# Point mutations in an antibody Fv modelled against a DUF4265 domain-containing protein

The antibody Fv covered a surface of its target, a DUF4265 domain-containing protein, made mostly of loops with a few adjoining strand residues. One long loop, mixing prolines, aromatic rings and charged side chains, supplied much of the site. All structures and effects on binding described here were predicted computationally, and none was measured in an assay.

Target sequence: MSSPDTGPPRPARDDPPPPGVGRRIKVWFRFVPREDWLPYDTEGLWATRLSADTARVDNVPFLQDGVAEGETVRFTTDADGVHWATGRVADSGNCTVRVLPVPDGPLGRDARAVHERFSPFGLGGEVFSADFPLVALTVPVGADFRAIKELLVRGRDEGWWHFEVSCATEAWREA

Starting Fv: VH: QVQLVQSGAEVKKPGASVKVSCKAFGYTSTLYIIHWVRQAPGQGLEWVGWIHILFYITNYAQKFQGRVTMTRDTSISTAYMELSRLRSDDTAVYYCARPQRRLGGLSIWGQGTMVTVSS VL: DIQMTQSPSSVSASVGDRVTIACRASESFSSYLNWYQQRPGKAPQLLIYAISKLASGVPSRFSGSGSGTDFTLTINSLQPEDFATYYCQQFRNGTYTFGGGTKLEIK

This is the structural model for those sequences.
Amino acid sequence: MSSPDTGPPRPARDDPPPPGVGRRIKVWFRFVPREDWLPYDTEGLWATRLSADTARVDNVPFLQDGVAEGETVRFTTDADGVHWATGRVADSGNCTVRVLPVPDGPLGRDARAVHERFSPFGLGGEVFSADFPLVALTVPVGADFRAIKELLVRGRDEGWWHFEVSCATEAWREA
Amino acid sequence: QVQLVQSGAEVKKPGASVKVSCKAFGYTSTLYIIHWVRQAPGQGLEWVGWIHILFYITNYAQKFQGRVTMTRDTSISTAYMELSRLRSDDTAVYYCARPQRRLGGLSIWGQGTMVTVSS
Amino acid sequence: DIQMTQSPSSVSASVGDRVTIACRASESFSSYLNWYQQRPGKAPQLLIYAISKLASGVPSRFSGSGSGTDFTLTINSLQPEDFATYYCQQFRNGTYTFGGGTKLEIK
Repeated sequence: MSSPDTGPPRPARDDPPPPGVGRRIKVWFRFVPREDWLPYDTEGLWATRLSADTARVDNVPFLQDGVAEGETVRFTTDADGVHWATGRVADSGNCTVRVLPVPDGPLGRDARAVHERFSPFGLGGEVFSADFPLVALTVPVGADFRAIKELLVRGRDEGWWHFEVSCATEAWREA
Repeated sequence: QVQLVQSGAEVKKPGASVKVSCKAFGYTSTLYIIHWVRQAPGQGLEWVGWIHILFYITNYAQKFQGRVTMTRDTSISTAYMELSRLRSDDTAVYYCARPQRRLGGLSIWGQGTMVTVSS
Repeated sequence: DIQMTQSPSSVSASVGDRVTIACRASESFSSYLNWYQQRPGKAPQLLIYAISKLASGVPSRFSGSGSGTDFTLTINSLQPEDFATYYCQQFRNGTYTFGGGTKLEIK
């Protein structure tokens, strides 16, 4: 039963965790929802346990702000055995960008087409679900932030997608 | 100026269905969610569910599963809530509402539609 | 799912008074809570979102606070237009839950 996760079909979070160093756990995050997109207030991410109360995030976040793939978070475990993030303890240096195609726009509901527009930058990404084809992209340190920003804005202005930068570094803001 | 305008009052017999409409004005995008909330006479607010207008995703309160259907017609900016197998305790004002921004709260409300279920 | 308990169910107060309304959630799963004001015969209006943030046009005499399972709405120096019913609302997993309401009546 996957009902503890928030909202409609979960991203690959229901799949077996990817192989990794250390034990894989699911860490849950609480946040104020983006109600005009999807009104969910929690998200479970796969992570690699680093200690009794820290883990490194292994998924790109879809729904929350201020967290990127690769970050180390502190967590607590409740009476039911659920791990809840309580704060970030180490930055990854990555940004998170989320892109939602406009269904009757030039790319349709095609999350793959959205991701392919970013192929010149080599960005990793995941898709939330077939019903809500939100593409979440990890933008690493050293990426061409200016070119990525220009593509995002062009796509918005030409009606391909809506987008948000859900986790930004100082280097991203200054570019 | 964004606003929501609902269809008029309905009187129904037990066992019938009712379909309430909610037309959106002043919107520049179809990327939004419409919630339905009801209020029986003299009682509090009760959440019925929501529908995502652009992607046609629905989420219903467990109490209404199997009896409520939410639909929409984006060409006329209208959301609908249909409640079937009506009972007298479904008598209520039915509101549509939506958030206006990325942070929480139902900031825009329709005027309400009174549905009376009586024999 | 989350159940919300408001207290008191009604309160009588005079213009100029300070009133505090409580809302308790059955679980500490979501940290955020909204408040609504409903005047007789009218649709509800958003008053406070995200525990303490005032909605557009809401006077500063309204404030919200709380954490975990316990939340309060405070109205300082009541005005005639504040006599209404107040509802808290929380959400979990895309599901919305309202409190039972607190009716604020003129003394």

Binder residues carry the prefix HC (heavy chain) or LC (light chain), and unprefixed residues belong to the target. Numbering runs sequentially along each chain and follows no antibody scheme.

In the starting model, both chains met the long loop between V32 and D41, while HC CDR2 also reached L100, P103, R109 and F132. Each variant was made from, and compared with, the best design so far, called the parent.

## 1. HC W50M

HC W50M ranked far worse than the starting design and was discarded. The CDR2 tryptophan had lain against P39 and Y40, whereas the methionine variant could not be placed reliably on the target. A broad, rigid ring suits proline and tyrosine surfaces, and a slender, flexible side chain probably could not supply the same support.

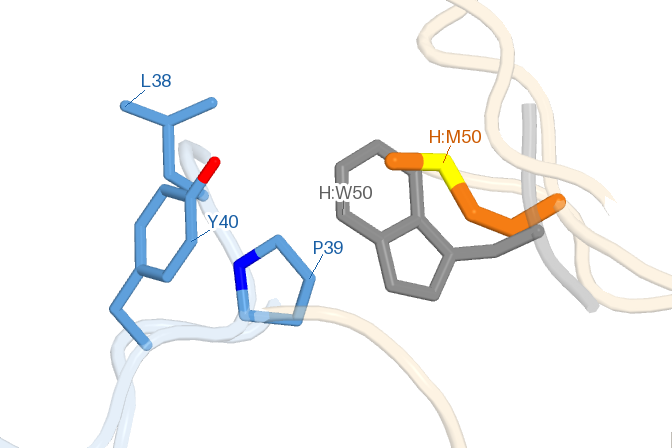
HC W50M beside target L38, P39 and Y40, with the old side chain in gray, the new one in orange and target residues in blue. These views use one predicted model apiece and draw its polar contacts as dashes; a bond that most other predictions lack is treated as absent in the text.

## 2. LC F29V

LC F29V left predicted binding about the same, and the parent was retained. The backbone of this CDR1 residue had formed a hydrogen bond with R30, which the valine only grazed. Elsewhere, HC H52 gained packing against W37, possibly offsetting the loss.

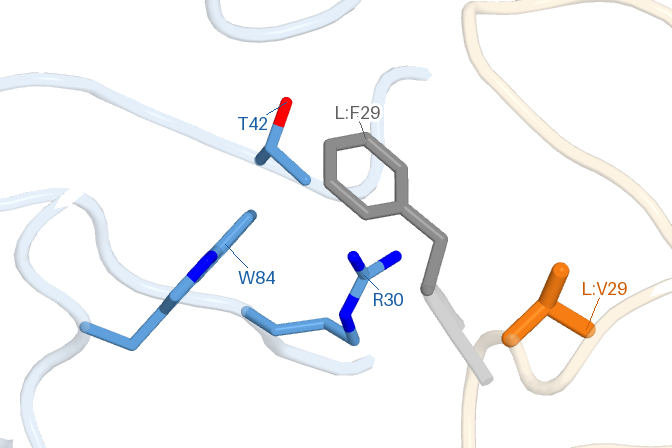
LC F29V with target R30, T42 and W84.

## 3. HC L31F

The modelled interaction became weaker with HC L31F, which was not kept. The CDR1 leucine had fitted against W37, L100 and H162, but no dependable binding arrangement emerged for phenylalanine. The ring may have been too bulky or too rigid for that space.

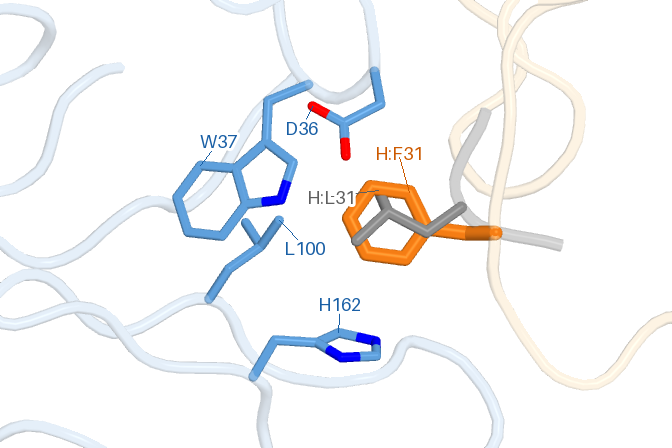
HC L31F with target D36, W37, L100 and H162.

## 4. HC Y56D

HC Y56D was predicted to boost binding, and this variant became the parent. Neither tyrosine nor aspartate at this CDR2 position held a consistent contact with the target, so direct contacts did not explain the gain. Because the neighbouring HC F55 lay against R109, a negative charge may have suited the local electrostatics.

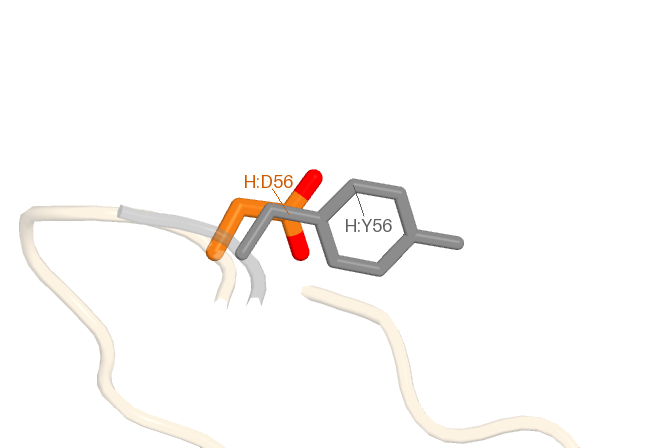
HC Y56D, with no target residue near enough to be drawn.

## 5. HC Y32W

HC Y32W ranked worse than the new parent and was dropped. Both rings at this CDR1 position only brushed D36. Although HC P99 gained packing against D36 and HC R102 gained a backbone hydrogen bond to it, these additions brought no net benefit. The cost may have lain in fitting a larger ring within the antibody itself.

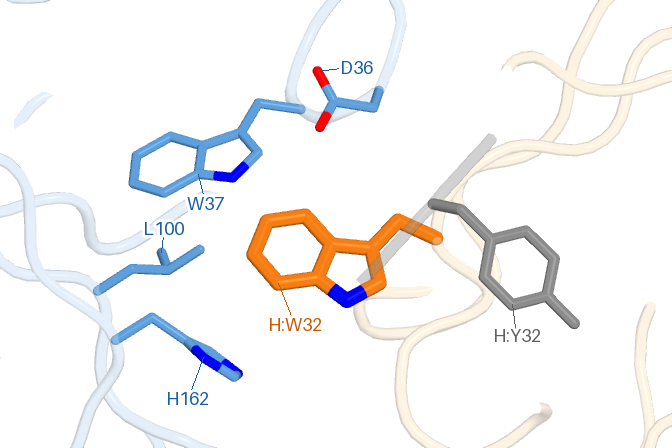
HC Y32W with target D36, W37, L100 and H162.

## 6. HC R102Y

HC R102Y was predicted to diminish binding sharply and was rejected. The CDR3 arginine had formed a salt bridge with E164 and rested against R34, despite their like charges. Tyrosine kept the R34 packing and made a backbone hydrogen bond to E35, as did HC R101, but it could not replace the ion pair.

The hydrogen bond from HC G105 to E35 also disappeared, along with the packing of HC H52 against F132 and HC F55 against R109. The penalty probably reflected both the missing charge and this wider rearrangement.

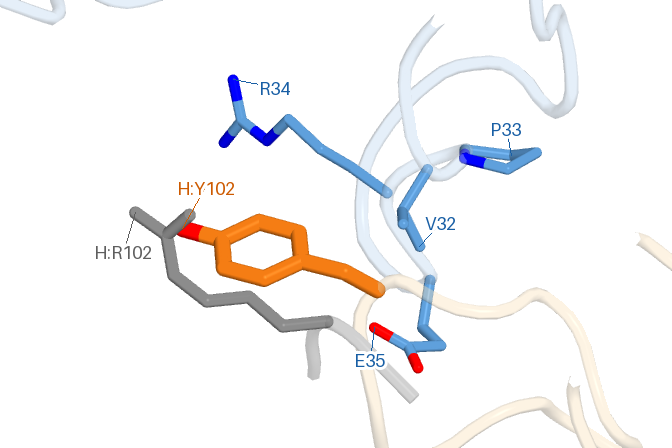
HC R102Y with target V32, P33, R34 and E35, the old binder superimposed on the new pose.

## 7. HC L106F

The HC L106F variant ranked about level with the parent and was not adopted. Neither side chain at this CDR3 position engaged the target persistently. A salt bridge appeared between HC R101 and D36, showing that an extra ion pair in a model need not improve its ranking.

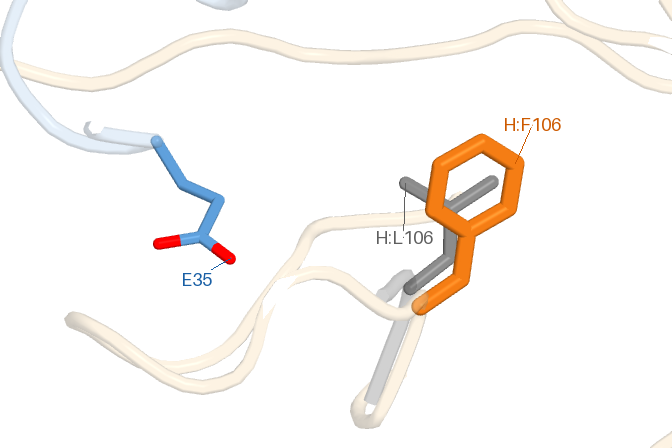
HC L106F with target E35.

## 8. HC R102W

With HC R102W, the modelled interaction grew weaker, so arginine stayed. Tryptophan gave up the E164 salt bridge and the R34 packing for glancing contacts with V32, P33 and E35. HC F55 gained interactions with W37, R109 and H162, but HC L31, HC H52 and HC L54 lost their packing against H162, F132 and P103, respectively. Together with the tyrosine result, this suggested that a flexible, positive side chain suited the position better than an aromatic one.

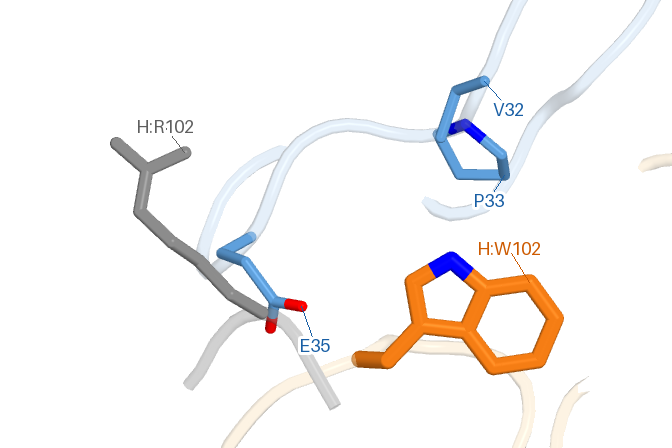
HC R102W with target V32, P33 and E35, the old binder superimposed on the new pose.

## 9. HC G105H

HC G105H ranked worse and was set aside. The glycine backbone in CDR3 had hydrogen-bonded to E35, whereas histidine found no lasting partner. Elsewhere, HC L31 gained packing against D36 and LC N93 against Y40, while HC F55 exchanged its R109 packing for a backbone hydrogen bond. Having no side chain, glycine probably allowed the backbone to approach E35 in a way that histidine hindered.

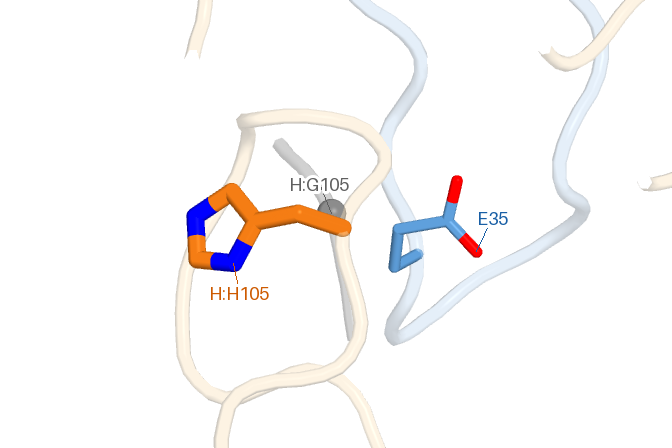
HC G105H with target E35.

## 10. LC Y32W

Predicted binding was essentially unchanged by LC Y32W, and the parent stood. Tryptophan preserved this CDR1 residue's contact with V32 and extended it to P33, while LC R92 picked up P8. The additional nonpolar contact apparently offered little advantage.

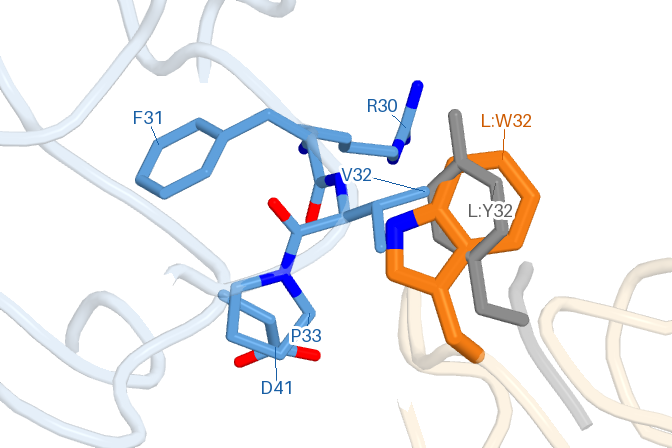
LC Y32W with target R30, F31, V32, P33 and D41.

## 11. LC F29T

LC F29T ranked much like the parent and was not carried forward. In this parent, the phenylalanine lay against W84 as well as making its backbone hydrogen bond to R30. Threonine retained only a marginal contact with R30, suggesting that neither interaction was indispensable.

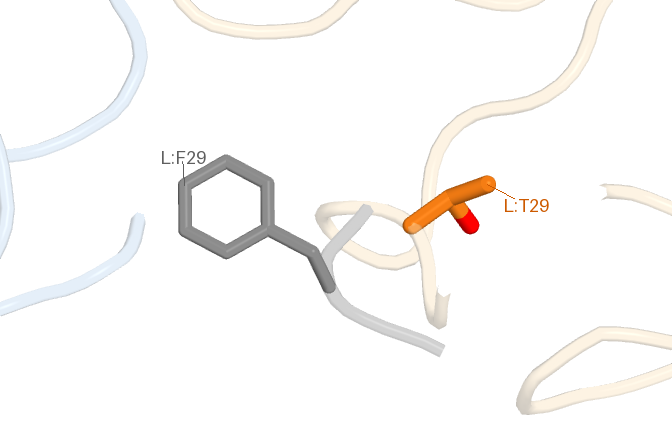
LC F29T, with the old binder superimposed on the new pose and no target residue near enough to be drawn.

## 12. LC Y32I

LC Y32I made no appreciable difference to the modelled interaction, so tyrosine remained. Isoleucine sat against V32 just as tyrosine had. Taken with the tryptophan variant, this implied that hydrophobic contact sufficed here, with no particular need for a ring or a hydroxyl group.

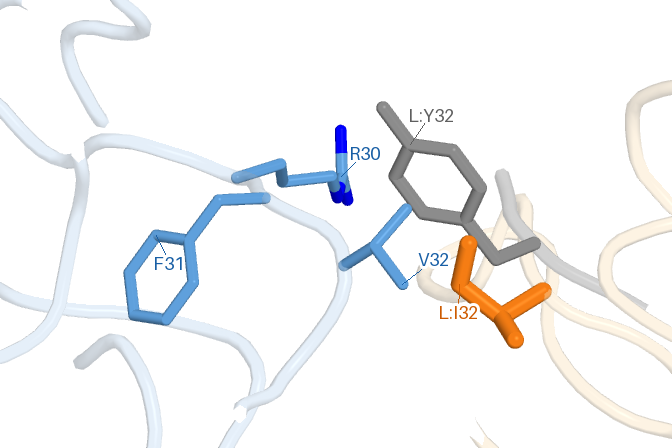
LC Y32I with target R30, F31 and V32.

## 13. HC L54N

HC L54N was predicted to diminish binding and was discarded. The CDR2 leucine had packed against P103, but asparagine only skimmed P103 and R109, and the salt bridge between HC R102 and E164 was also lost. A polar amide is generally a poorer partner for a proline ring, although this local effect could not be separated from the more distant change.

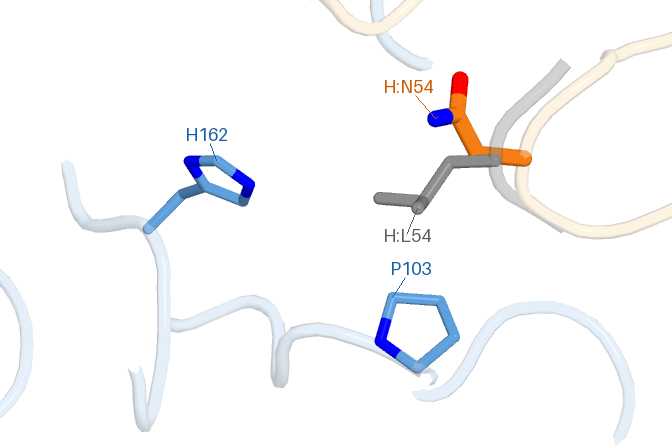
HC L54N with target P103 and H162.

## 14. LC F29V

LC F29V, now made in the parent carrying HC Y56D, ranked far worse and was rejected. Valine kept neither the R30 hydrogen bond nor the W84 packing, and LC N93 lost its backbone hydrogen bond to D41.

Removal of the ring was an insufficient explanation, since threonine had been tolerated in this parent and valine in the starting design. The loss at D41 may have signalled a broader shift of the light chain, but the contacts did not establish why the two valine variants differed so much.

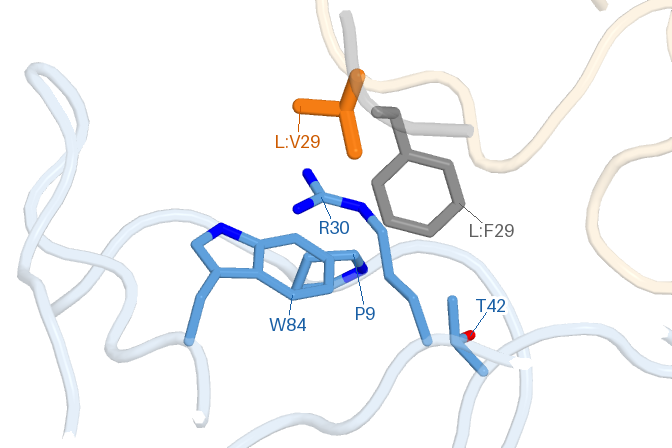
LC F29V with target P9, R30, T42 and W84.

## 15. HC G104I

HC G104I weakened the modelled interaction and was not retained. The CDR3 glycine had scarcely reached E35, whereas isoleucine pressed against both P33 and E35. HC L31 and HC R101 gained contacts with D36, and LC R92 with P8. However, HC L31 lost its W37 packing and LC N93 its hydrogen bond to D41. The branched side chain may have gained local contact at the expense of the fit elsewhere.

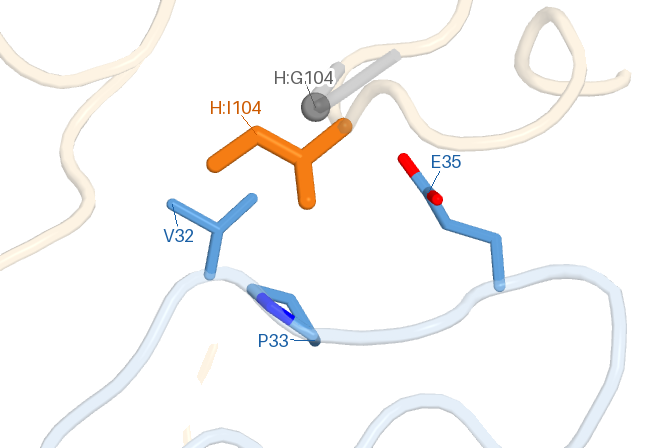
HC G104I with target V32, P33 and E35.

## 16. HC Y32L

HC Y32L was predicted to diminish binding greatly, leaving the parent in place. Leucine, like tyrosine, made only slight contact with D36, and HC R102 gained a backbone hydrogen bond to that residue. These contacts did not account for the decline. As tryptophan had also ranked worse, tyrosine may have had the particular shape needed to support the surrounding antibody loops.

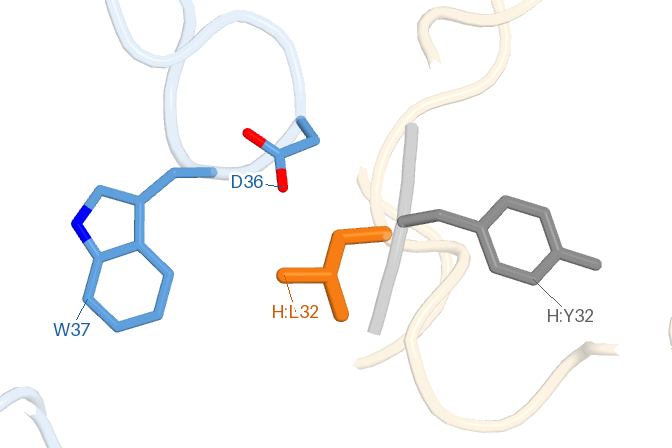
HC Y32L with target D36 and W37.

## 17. HC L31K

The modelled interaction became stronger with HC L31K, which was carried forward. Of the leucine's contacts with W37, L100 and H162, lysine kept only the one with H162. HC I33 and HC F55 gained packing against W37, and HC W50 against Y40. Meanwhile, HC H52 lost contact with F132, and both HC L54 and HC F55 with P103.

Lysine formed no salt bridge, so the benefit may have come from this redistribution of packing toward the long loop. Its flexible chain plausibly permitted a fit that the rigid phenylalanine tried earlier did not.

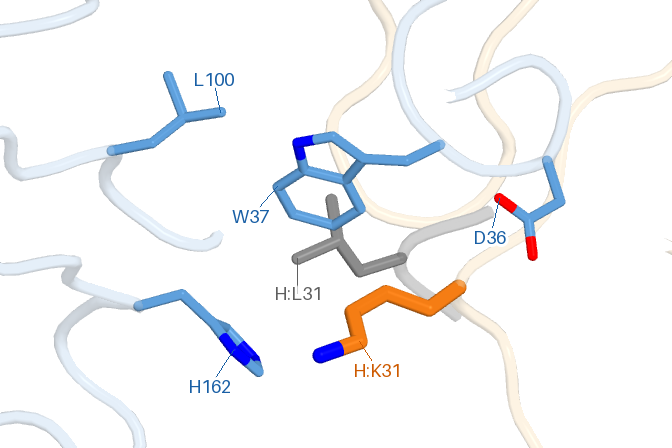
HC L31K with target D36, W37, L100 and H162.

## The resulting design and the target's preferences

The best design combined HC Y56D with HC L31K. It ranked far better than the starting Fv, and its interface was predicted with moderate confidence.

Final Fv: VH: QVQLVQSGAEVKKPGASVKVSCKAFGYTSTKYIIHWVRQAPGQGLEWVGWIHILFDITNYAQKFQGRVTMTRDTSISTAYMELSRLRSDDTAVYYCARPQRRLGGLSIWGQGTMVTVSS VL: DIQMTQSPSSVSASVGDRVTIACRASESFSSYLNWYQQRPGKAPQLLIYAISKLASGVPSRFSGSGSGTDFTLTINSLQPEDFATYYCQQFRNGTYTFGGGTKLEIK

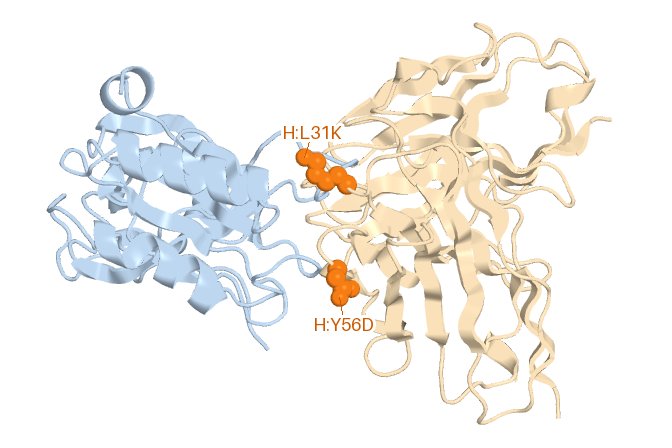
The whole final complex, with the target in pale blue, the binder in pale orange and the side chains changed by HC L31K and HC Y56D as orange spheres.

In the final model, HC D56 made a salt bridge and a backbone hydrogen bond with R109, neither of which had been evident when the aspartate was introduced. Framework residues HC R72 and HC T74 engaged D104. The long loop remained central: E35 accepted hydrogen bonds from HC G104, HC G105 and LC Y96, while LC G94 and LC N93 made backbone hydrogen bonds to P39 and D41, respectively.

The predictions favored a broad aromatic side chain at HC 50 against P39 and Y40, a flexible lysine at HC 31 beside H162, and an acidic residue at HC 56 near R109. They also preferred tyrosine at HC 32, leucine at HC 54 and arginine at HC 102. The reasons for those preferences were less certain, since the tyrosine hardly met the target and the final model lacked both the leucine's P103 contact and the arginine's E164 salt bridge. LC 32 accepted varied hydrophobic side chains, whereas tolerance at LC 29 depended on the substitution and the parent, making phenylalanine the safer choice.

Overall, the predictions favored keeping glycines at HC 104 and HC 105 beside E35 and preserving the light chain's hydrogen bond to D41, while avoiding aromatic replacements at HC 31 and HC 102 and added bulk where HC CDR3 met the long loop.